Researcher: The target is tRNA 2-thiouridine synthesizing protein B from Desulfovibrionales.

Target sequence: MLFFVNKPEEKVLERIALVGGDEDKALLLVGDAAVLGTAHWEEKLEDMDVEDIYVAKDAVDARNIELSDNCEVVDYAQMVDLLLGSDEKVVSL

Starting nanobody, numbered sequentially rather than by an antibody scheme: QLQLVESGGGLVQAGGSMRLSCAASRNIFYFETGWHRQAPGKQRELVAKIYLGIIDYADSVKGRFTISRDNTKNTVYLQMNSLKVEDTAVYYCAALHRRRGELYWGQGTQVTVSS

Modelled complex:
């Protein structure tokens, strides 16, 4: 299940845990949500069964943030492939 | 816990075509997937890979081989055209989960190109 996330709020993580349940989860973090890719959130995301974490390049560049090693920075073409390139459920939050 | 099964290999004449298939036991969309080959007496080498819409080919196969993926079937394909004797090898399907560092291989399929 892929979650498209644009809000930097902890309550969004609670919604992801509720909607995703025990399923393996992938996150695509854009805009202000890029801060969720920092080391501060790493343990929380692992505890929620988040297997893949993608962060939009423009969000990282615009905010000069340091991502944890468990994130992968993706460009626009890769984001399009994430959102449109599979039959995975996409949940916008 | 990911199983990969190759099919489609065999004997083909030089200049011919062949299509390899790799069926995965579960969803491989978030994996880097591709094909490697090993000729007798040589090291295993990358042939082609696909990850998040980005495709990469070995120089020796560019313009002749095409990798593709059908995510609805959890299957990766290698279309091989204009085959040469030097393409003779065992072809292996591979899937890498890049973040977890988990690498899975199939058992391989023999491709033999005769002149």
């Amino acid at each position: 299940m892929l979650f498209f996330v644009n809000k930097p709020e902890e309550k969004v993580l609670e919604r992801i845990a509720l909607v995703g349940g025990d399923e393996d989860k992938a996150l695509l973090l854009v805009g202000d949500a890029a801060v969720l890719g920092t080391a501060h959130w790493e343990e929380k995301l692992e505890d929620m069964d988040v297997e893949d974490i993608y962060v939009a390049k423009d969000a990282v560049d615009a905010r000069n943030i340091e991502l944890s090693d468990n994130c992968e920075v993706v460009d626009y073409a890769q984001m399009v492939d994430l959102l449109l390139g599979s039959d995975e459920k996409v949940v916008s939050l | 816990q990911l199983q990969l099964v190759e099919s489609g290999g065999g004997l083909v004449q030089a200049g011919g075509s062949m299509r390899l298939s790799c069926a995965a036991s579960r969803n491989i969309f978030y994996f880097e997937t591709g094909w490697h080959r090993q000729a007798p007496g040589k090291q295993r080498e990358l042939v082609a890979k696909i990850y998040l819409g980005i495709i990469d080919y070995a120089d020796s196969v560019k313009g002749r081989f095409t990798i593709s993926r059908d995510n609805t079937k959890n299957t990766v394909y290698l279309q091989m055209n204009s085959l040469k004797v030097e393409d003779t090898a065992v072809y292996y399907c591979a899937a890498l989960h890049r973040r977890r560092g988990e690498l899975y291989w199939g058992q391989g399929t023999q491709v033999t190109v005769s002149s």

Modeller: Nothing here is measured; the structures and all effects on binding are computed predictions.

Researcher: If I introduce L52V as the first step, does predicted binding go down?

Modeller: Yes, it drops. Leu52, in the binder's CDR2, rests against the target's Tyr54, Gln78 and Leu82, where a strand meets a helix. Valine is also hydrophobic but may be too short to fill that space. The variant has no reliable placement on the target, so this is an inference, and leucine stays.

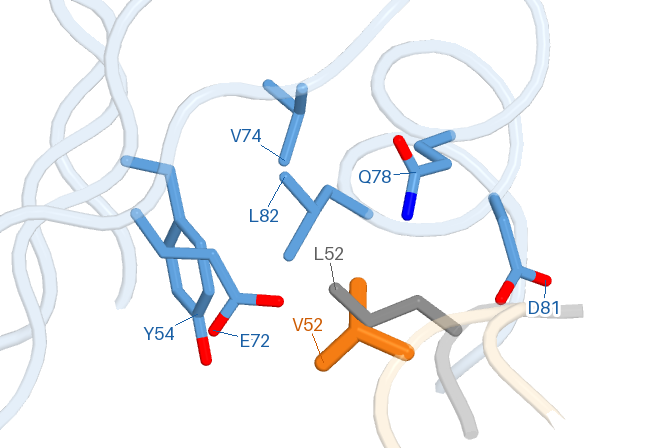
L52V is shown near target Tyr54, Gln78 and Leu82, with the old side chain gray, the new one orange and target residues blue. These views use one predicted model apiece and draw its polar contacts as dashes; the discussion ignores those that don't recur across predictions.

Researcher: Which direction does the modelled affinity move with R99Y?

Modeller: Downward. Arg99 in the binder's CDR3 hydrogen-bonds to the backbone of target Val50 and Glu51 and lies against Glu51 and Asn70. Tyrosine's contacts are uncertain, but a rigid aromatic ring may fit poorly among these polar loops. The mutation is dropped.

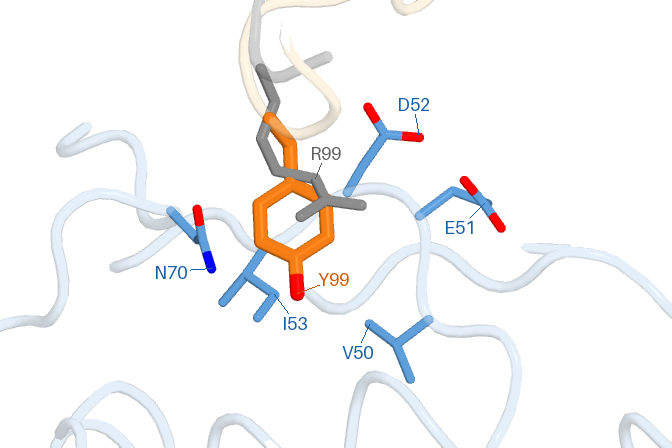
R99Y is shown with target Val50, Glu51 and Asn70.

Researcher: Would ordering L52Y be expected to give me a better binder than I have now?

Modeller: No, it is predicted to be far worse, and the complex cannot be modelled with confidence. The space that the binder's Leu52 occupies between target Tyr54, Gln78 and Leu82 probably cannot take a large ring with a polar tip.

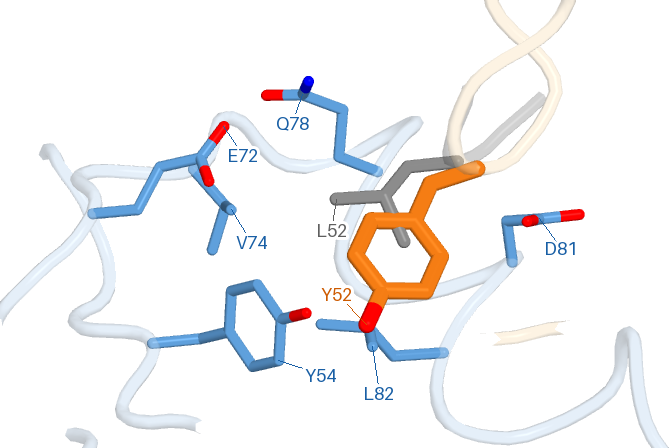
L52Y is laid onto the earlier design's pose, beside target Tyr54, Gln78 and Leu82.

Researcher: Consider G53L. Does it raise, lower or preserve predicted binding?

Modeller: It lowers it. Gly53 in the binder's CDR2 hydrogen-bonds through its backbone to Asp81 on a target helix. Having no side chain lets glycine come close, and leucine may obstruct that approach, though the variant's own position is unclear.

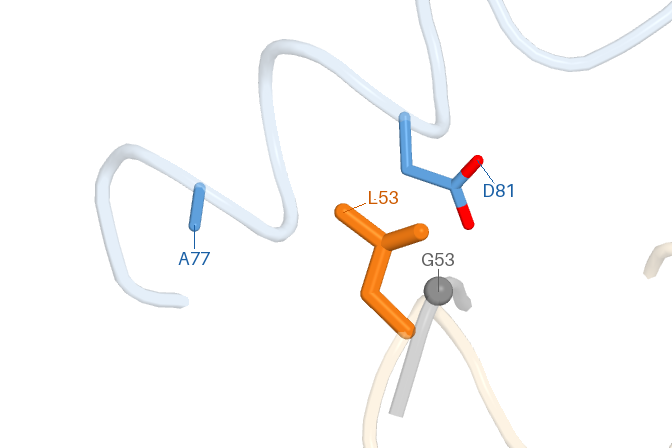
G53L is shown with target Ala77 and Asp81.

Researcher: How should R99S rank against the best design so far?

Modeller: About level in predicted binding, so the starting design stays. Serine loses arginine's hydrogen bonds to the target backbone and keeps only the contact with target Asn70. This suggests that those bonds add little overall, and that a small polar residue is acceptable here.

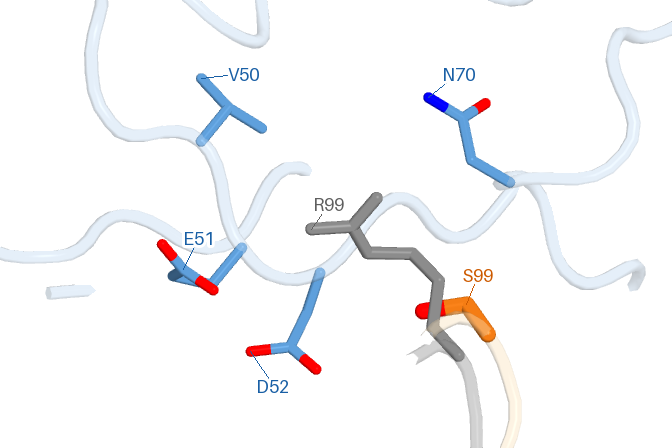
R99S appears beside target Val50, Glu51 and Asn70.

Researcher: If I introduce Y30V, does computed binding go down?

Modeller: Yes, sharply. Tyr30 in the binder's CDR1 spans the target's strand residues Ala26, Asp52 and Tyr54, and also touches Leu82 and Glu88. No dependable complex emerges with valine, whose small, branched side chain presumably cannot cover the same surface.

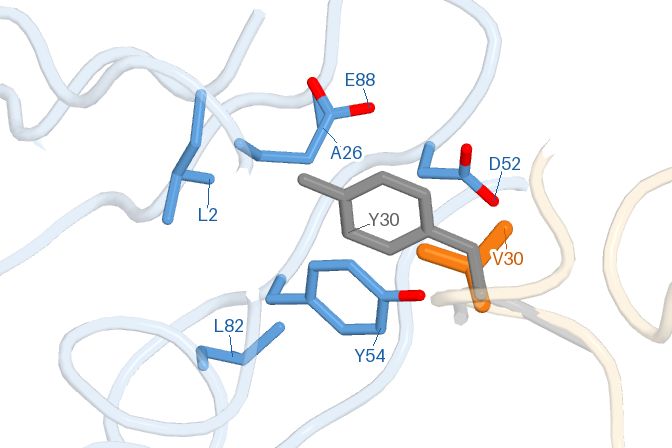
Y30V is overlaid on the earlier design's pose, among target Ala26, Asp52, Tyr54, Leu82 and Glu88.

Researcher: Which way does predicted affinity move with L52Q?

Modeller: Steeply downward. Glutamine would put a polar amide where the binder's leucine meets target Tyr54 and Leu82, and burying an amide without hydrogen-bond partners is costly. That is a plausible reason only, because the variant's binding geometry is unresolved.

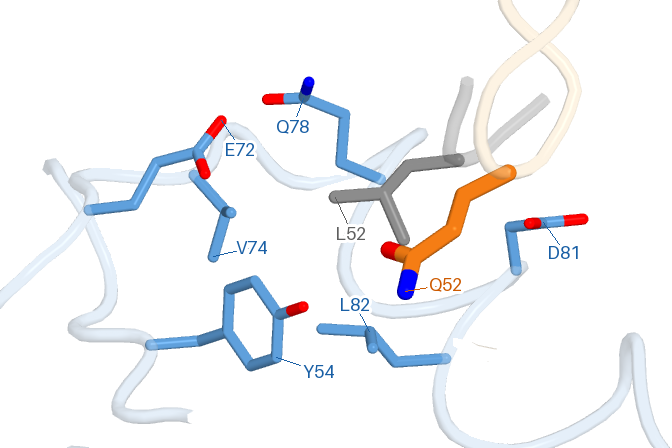
L52Q is placed on the earlier design's pose, near target Tyr54, Gln78 and Leu82.

Researcher: Would G53D give me a better binder, according to the predictions?

Modeller: No, a far worse one, with no trustworthy bound structure. It adds a negative side chain where the binder's backbone bonds to target Asp81, itself negative. Charge repulsion may compound the crowding.

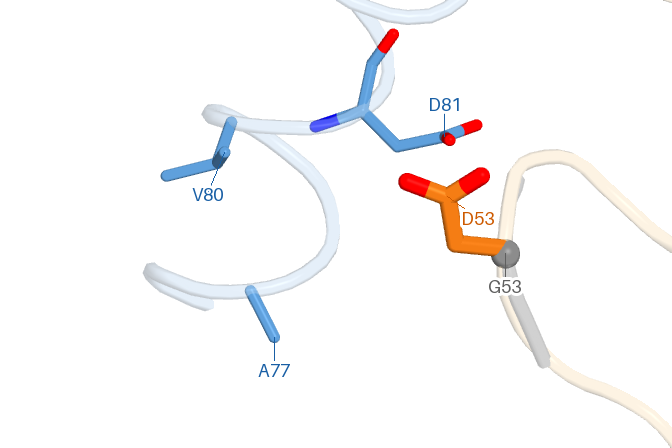
G53D is laid onto the earlier design's pose, beside target Ala77, Val80 and Asp81.

Researcher: Consider R99L. Does it raise, lower or preserve modelled binding?

Modeller: It lowers it, and leucine's contacts cannot be assigned. Serine is tolerated at this binder position, so losing arginine's bonds is unlikely to be the whole cause. A hydrophobic side chain may simply be ill suited to the surface around target Glu51 and Asn70.

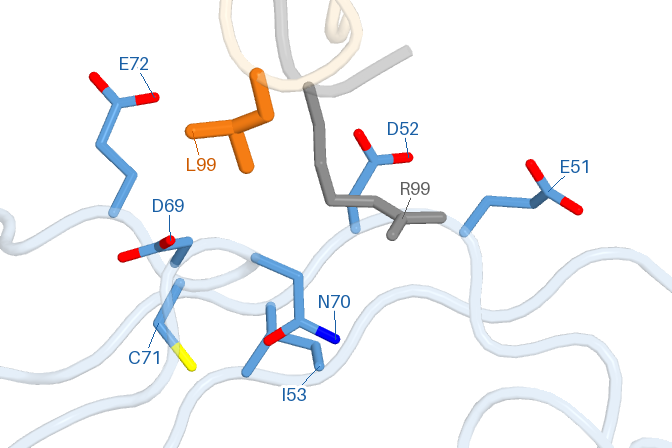
R99L is shown with target Glu51, Asn70, Cys71 and Glu72.

Researcher: Where does R100H rank against the best design so far?

Modeller: Roughly level in the predictions, and it is not carried forward. Arg100 in the binder's CDR3 forms a salt bridge with target Glu51, which histidine only grazes. Meanwhile, binder Arg99 gains a hydrogen bond to the backbone of target Asn70. Either that compensates, or the salt bridge contributes little.

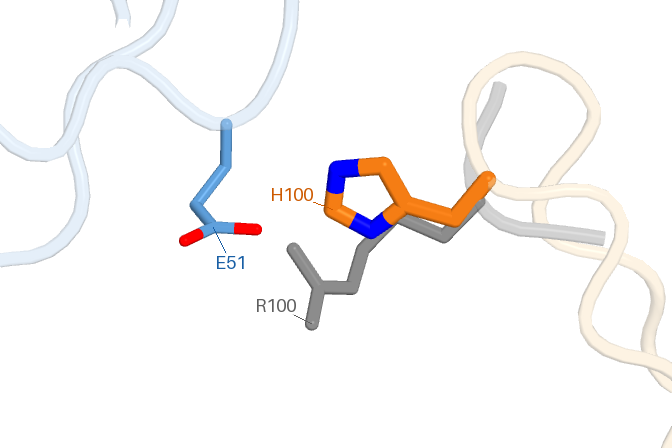
R100H appears beside target Glu51.

Researcher: If I introduce R99K at this step, does predicted binding go down?

Modeller: No, it goes up, making this the best design so far. The binder gives up arginine's bonds to target Val50 and Glu51. Lysine instead lies along target Asn70, Cys71 and Glu72 and hydrogen-bonds to the Cys71 backbone. Its slender, flexible chain may fit this stretch better, while keeping a positive charge near the acidic Glu72.

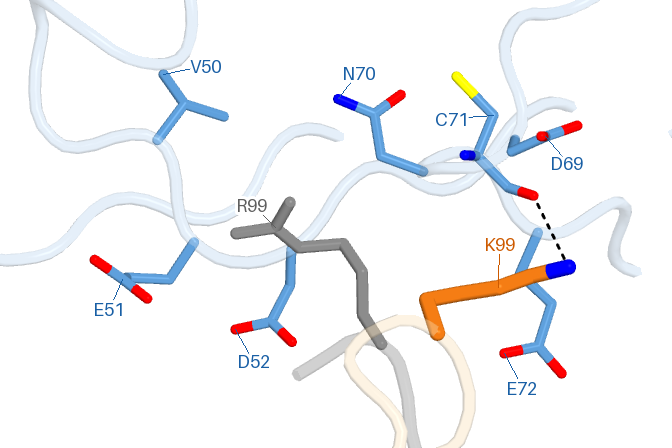
R99K is shown with target Val50, Glu51, Asn70, Cys71 and Glu72.

Researcher: With Lys99 in the binder, which direction does computed affinity move with Y30M?

Modeller: Far downward, leaving the bound arrangement in doubt. Methionine is sizeable and hydrophobic, but it has neither the flat ring nor the hydroxyl of the binder's Tyr30. Hydrophobicity alone seems insufficient for the patch around target Ala26, Tyr54 and Glu88.

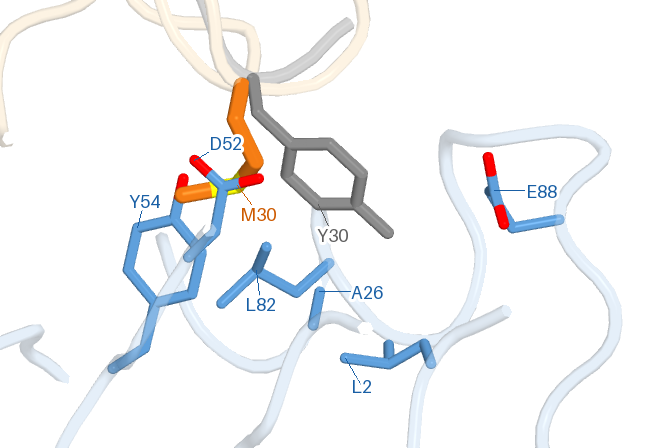
Y30M is overlaid on the earlier design's pose, near target Ala26, Tyr54 and Glu88.

Researcher: Would ordering F29Y be expected to give me a better binder?

Modeller: Yes, a far better one by prediction, so it joins R99K in the best design so far. Phe29 in the binder's CDR1 sits against target Asp81, Leu82, Gly85 and Ser86, at the end of a helix. Tyrosine keeps most of that packing and adds hydrogen bonds to the Asp81 side chain and the backbone of Asp81 and Leu82. The binder's framework Asn71 also gains contact with target Asp87. The added hydroxyl probably helps by satisfying polar groups already close to the ring.

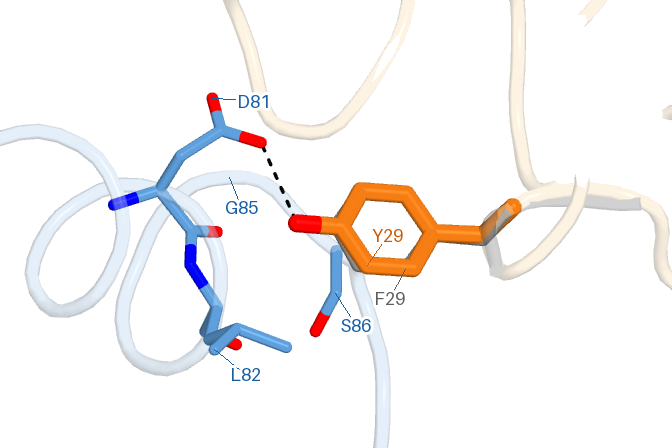
F29Y is shown with target Asp81, Leu82, Gly85 and Ser86.

Researcher: Consider H97N on that design. Does it raise, lower or preserve predicted binding?

Modeller: It lowers it greatly. His97 in the binder's CDR3 hydrogen-bonds to Asp52 on a target strand. Asparagine can form hydrogen bonds too, but may lack the reach or orientation needed here. The modelled complex is too uncertain to settle that.

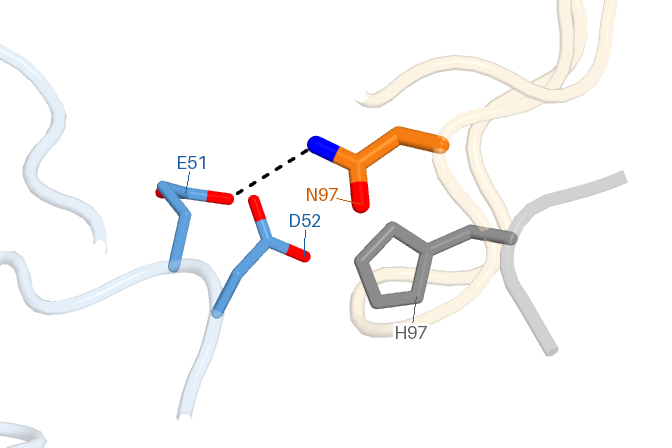
H97N appears with target Glu51 and Asp52.

Researcher: How should Y30F rank against the best design so far?

Modeller: Far below it in predicted binding. In the current design, the binder's Tyr30 hydrogen-bonds to target Glu88 as well as covering the strands. Phenylalanine cannot be placed reliably, but it differs only by the missing hydroxyl, which points to that group being important.

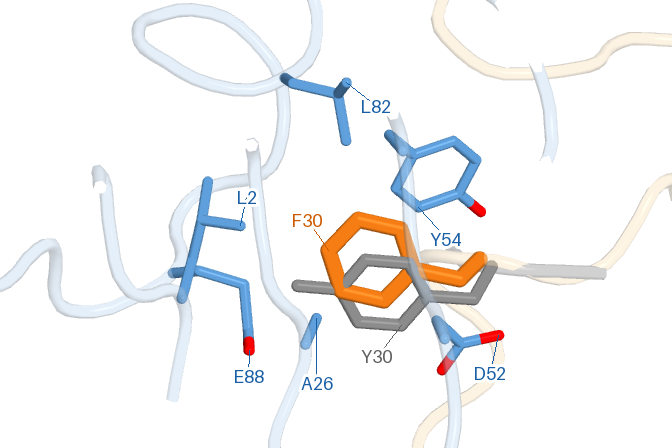
Y30F is laid onto the earlier design's pose, among target Asp52, Tyr54 and Glu88.

Researcher: If I introduce R98G, does modelled binding go down?

Modeller: Yes, it falls a long way, with no clear bound position. Arg98 in the binder's CDR3 makes a salt bridge with target Glu72 in the best design so far. Glycine removes that charge and may also loosen the loop, and this step cannot separate the two effects.

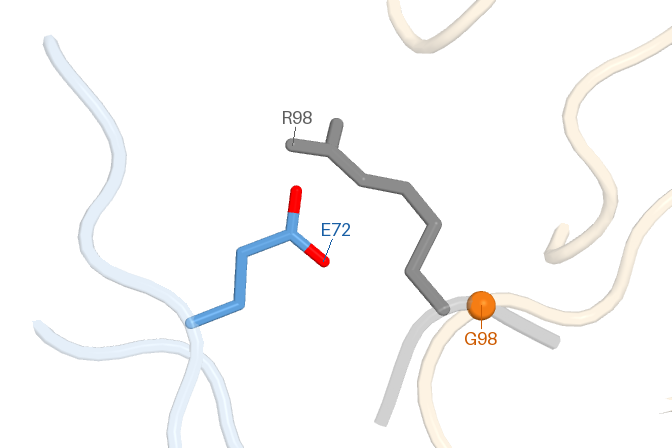
R98G is shown beside target Glu72.

Researcher: Which direction does predicted affinity move with I54R?

Modeller: Upward, and the mutation is kept alongside R99K and F29Y. Ile54 in the binder's CDR2 leans on target Gln78, whereas arginine forms a salt bridge with Asp75 in a target loop. The longer, positive side chain apparently gains more from that pairing than it loses in packing.

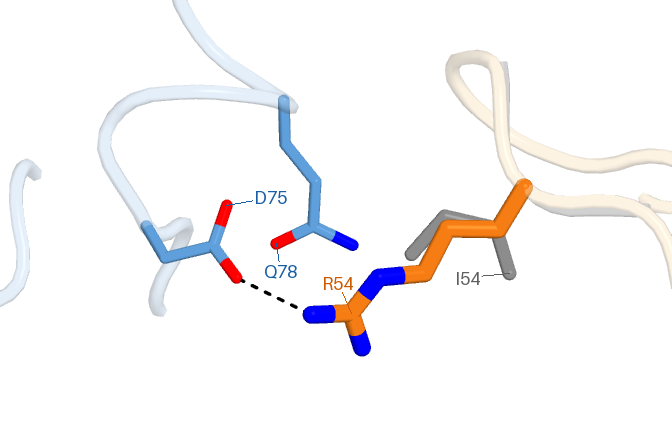
I54R is shown with target Asp75 and Gln78.

Researcher: Would ordering G53I be expected to improve on the binder I have now?

Modeller: No, it is predicted to be far worse, with no convincing fit to the target. Isoleucine branches right beside the backbone, so it may distort the binder's CDR2 or hold it away from target Asp81. Together with leucine and aspartate, it suggests there is little room for a side chain here.

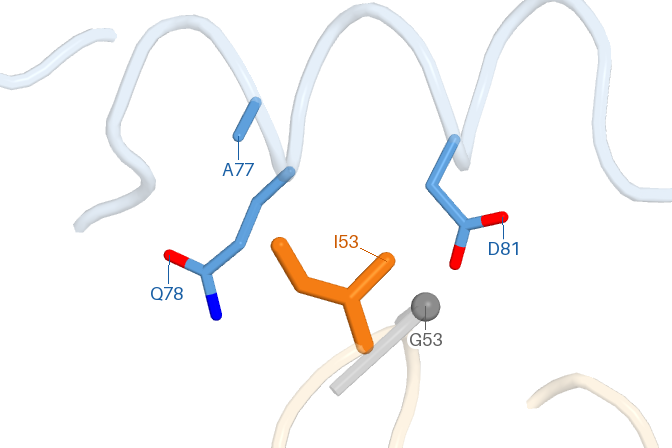
G53I is placed on the earlier design's pose, beside target Ala77, Gln78 and Asp81.

Researcher: Which design comes out best overall?

Modeller: The one carrying F29Y+I54R+R99K. It is predicted to bind far better than the start, and its interface is modelled with confidence.

Final sequence: QLQLVESGGGLVQAGGSMRLSCAASRNIYYFETGWHRQAPGKQRELVAKIYLGRIDYADSVKGRFTISRDNTKNTVYLQMNSLKVEDTAVYYCAALHRKRGELYWGQGTQVTVSS

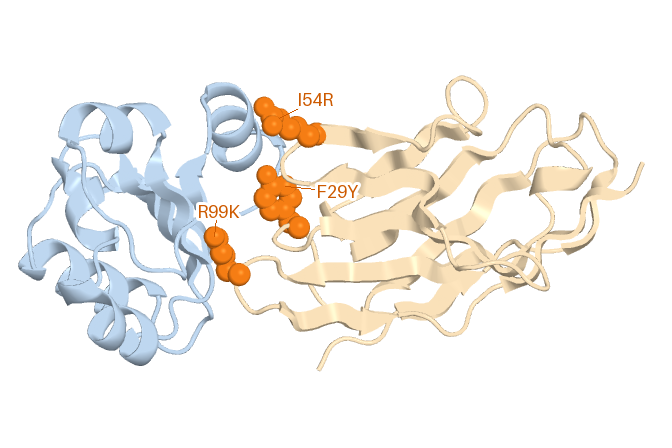
The whole final complex is shown with the target pale blue, the binder pale orange and the side chains changed by F29Y+I54R+R99K as orange spheres.

Researcher: So what does this target want from a binder?

Modeller: The predictions favor a closely fitted core with polar and positive groups around it. In the binder's CDR1, they favor tyrosine at both 29 and 30, where the ring packs and the hydroxyl can bond, around target Asp81 and Glu88 respectively. In CDR2, they favor leucine at 52 against target Tyr54 and Leu82, and glycine at 53 beside the helix.

Around that core, they favor binder Arg54 paired with target Asp75, His97 with target Asp52, Arg98 with target Glu72, and Lys99 along target Asn70 to Glu72. Not every salt bridge seems essential, since binder position 100 tolerates histidine. The binder's Asn27, Tyr51 and Asn71 also form modelled hydrogen bonds, but no mutation tests their importance.

The predictions argue against resizing the binder's Leu52 or making it polar, adding a side chain at 53, and putting a bulky hydrophobic or aromatic residue at 99. They also disfavor giving up His97, Arg98 or Tyr30, where even losing the tyrosine's hydroxyl carries a large predicted cost.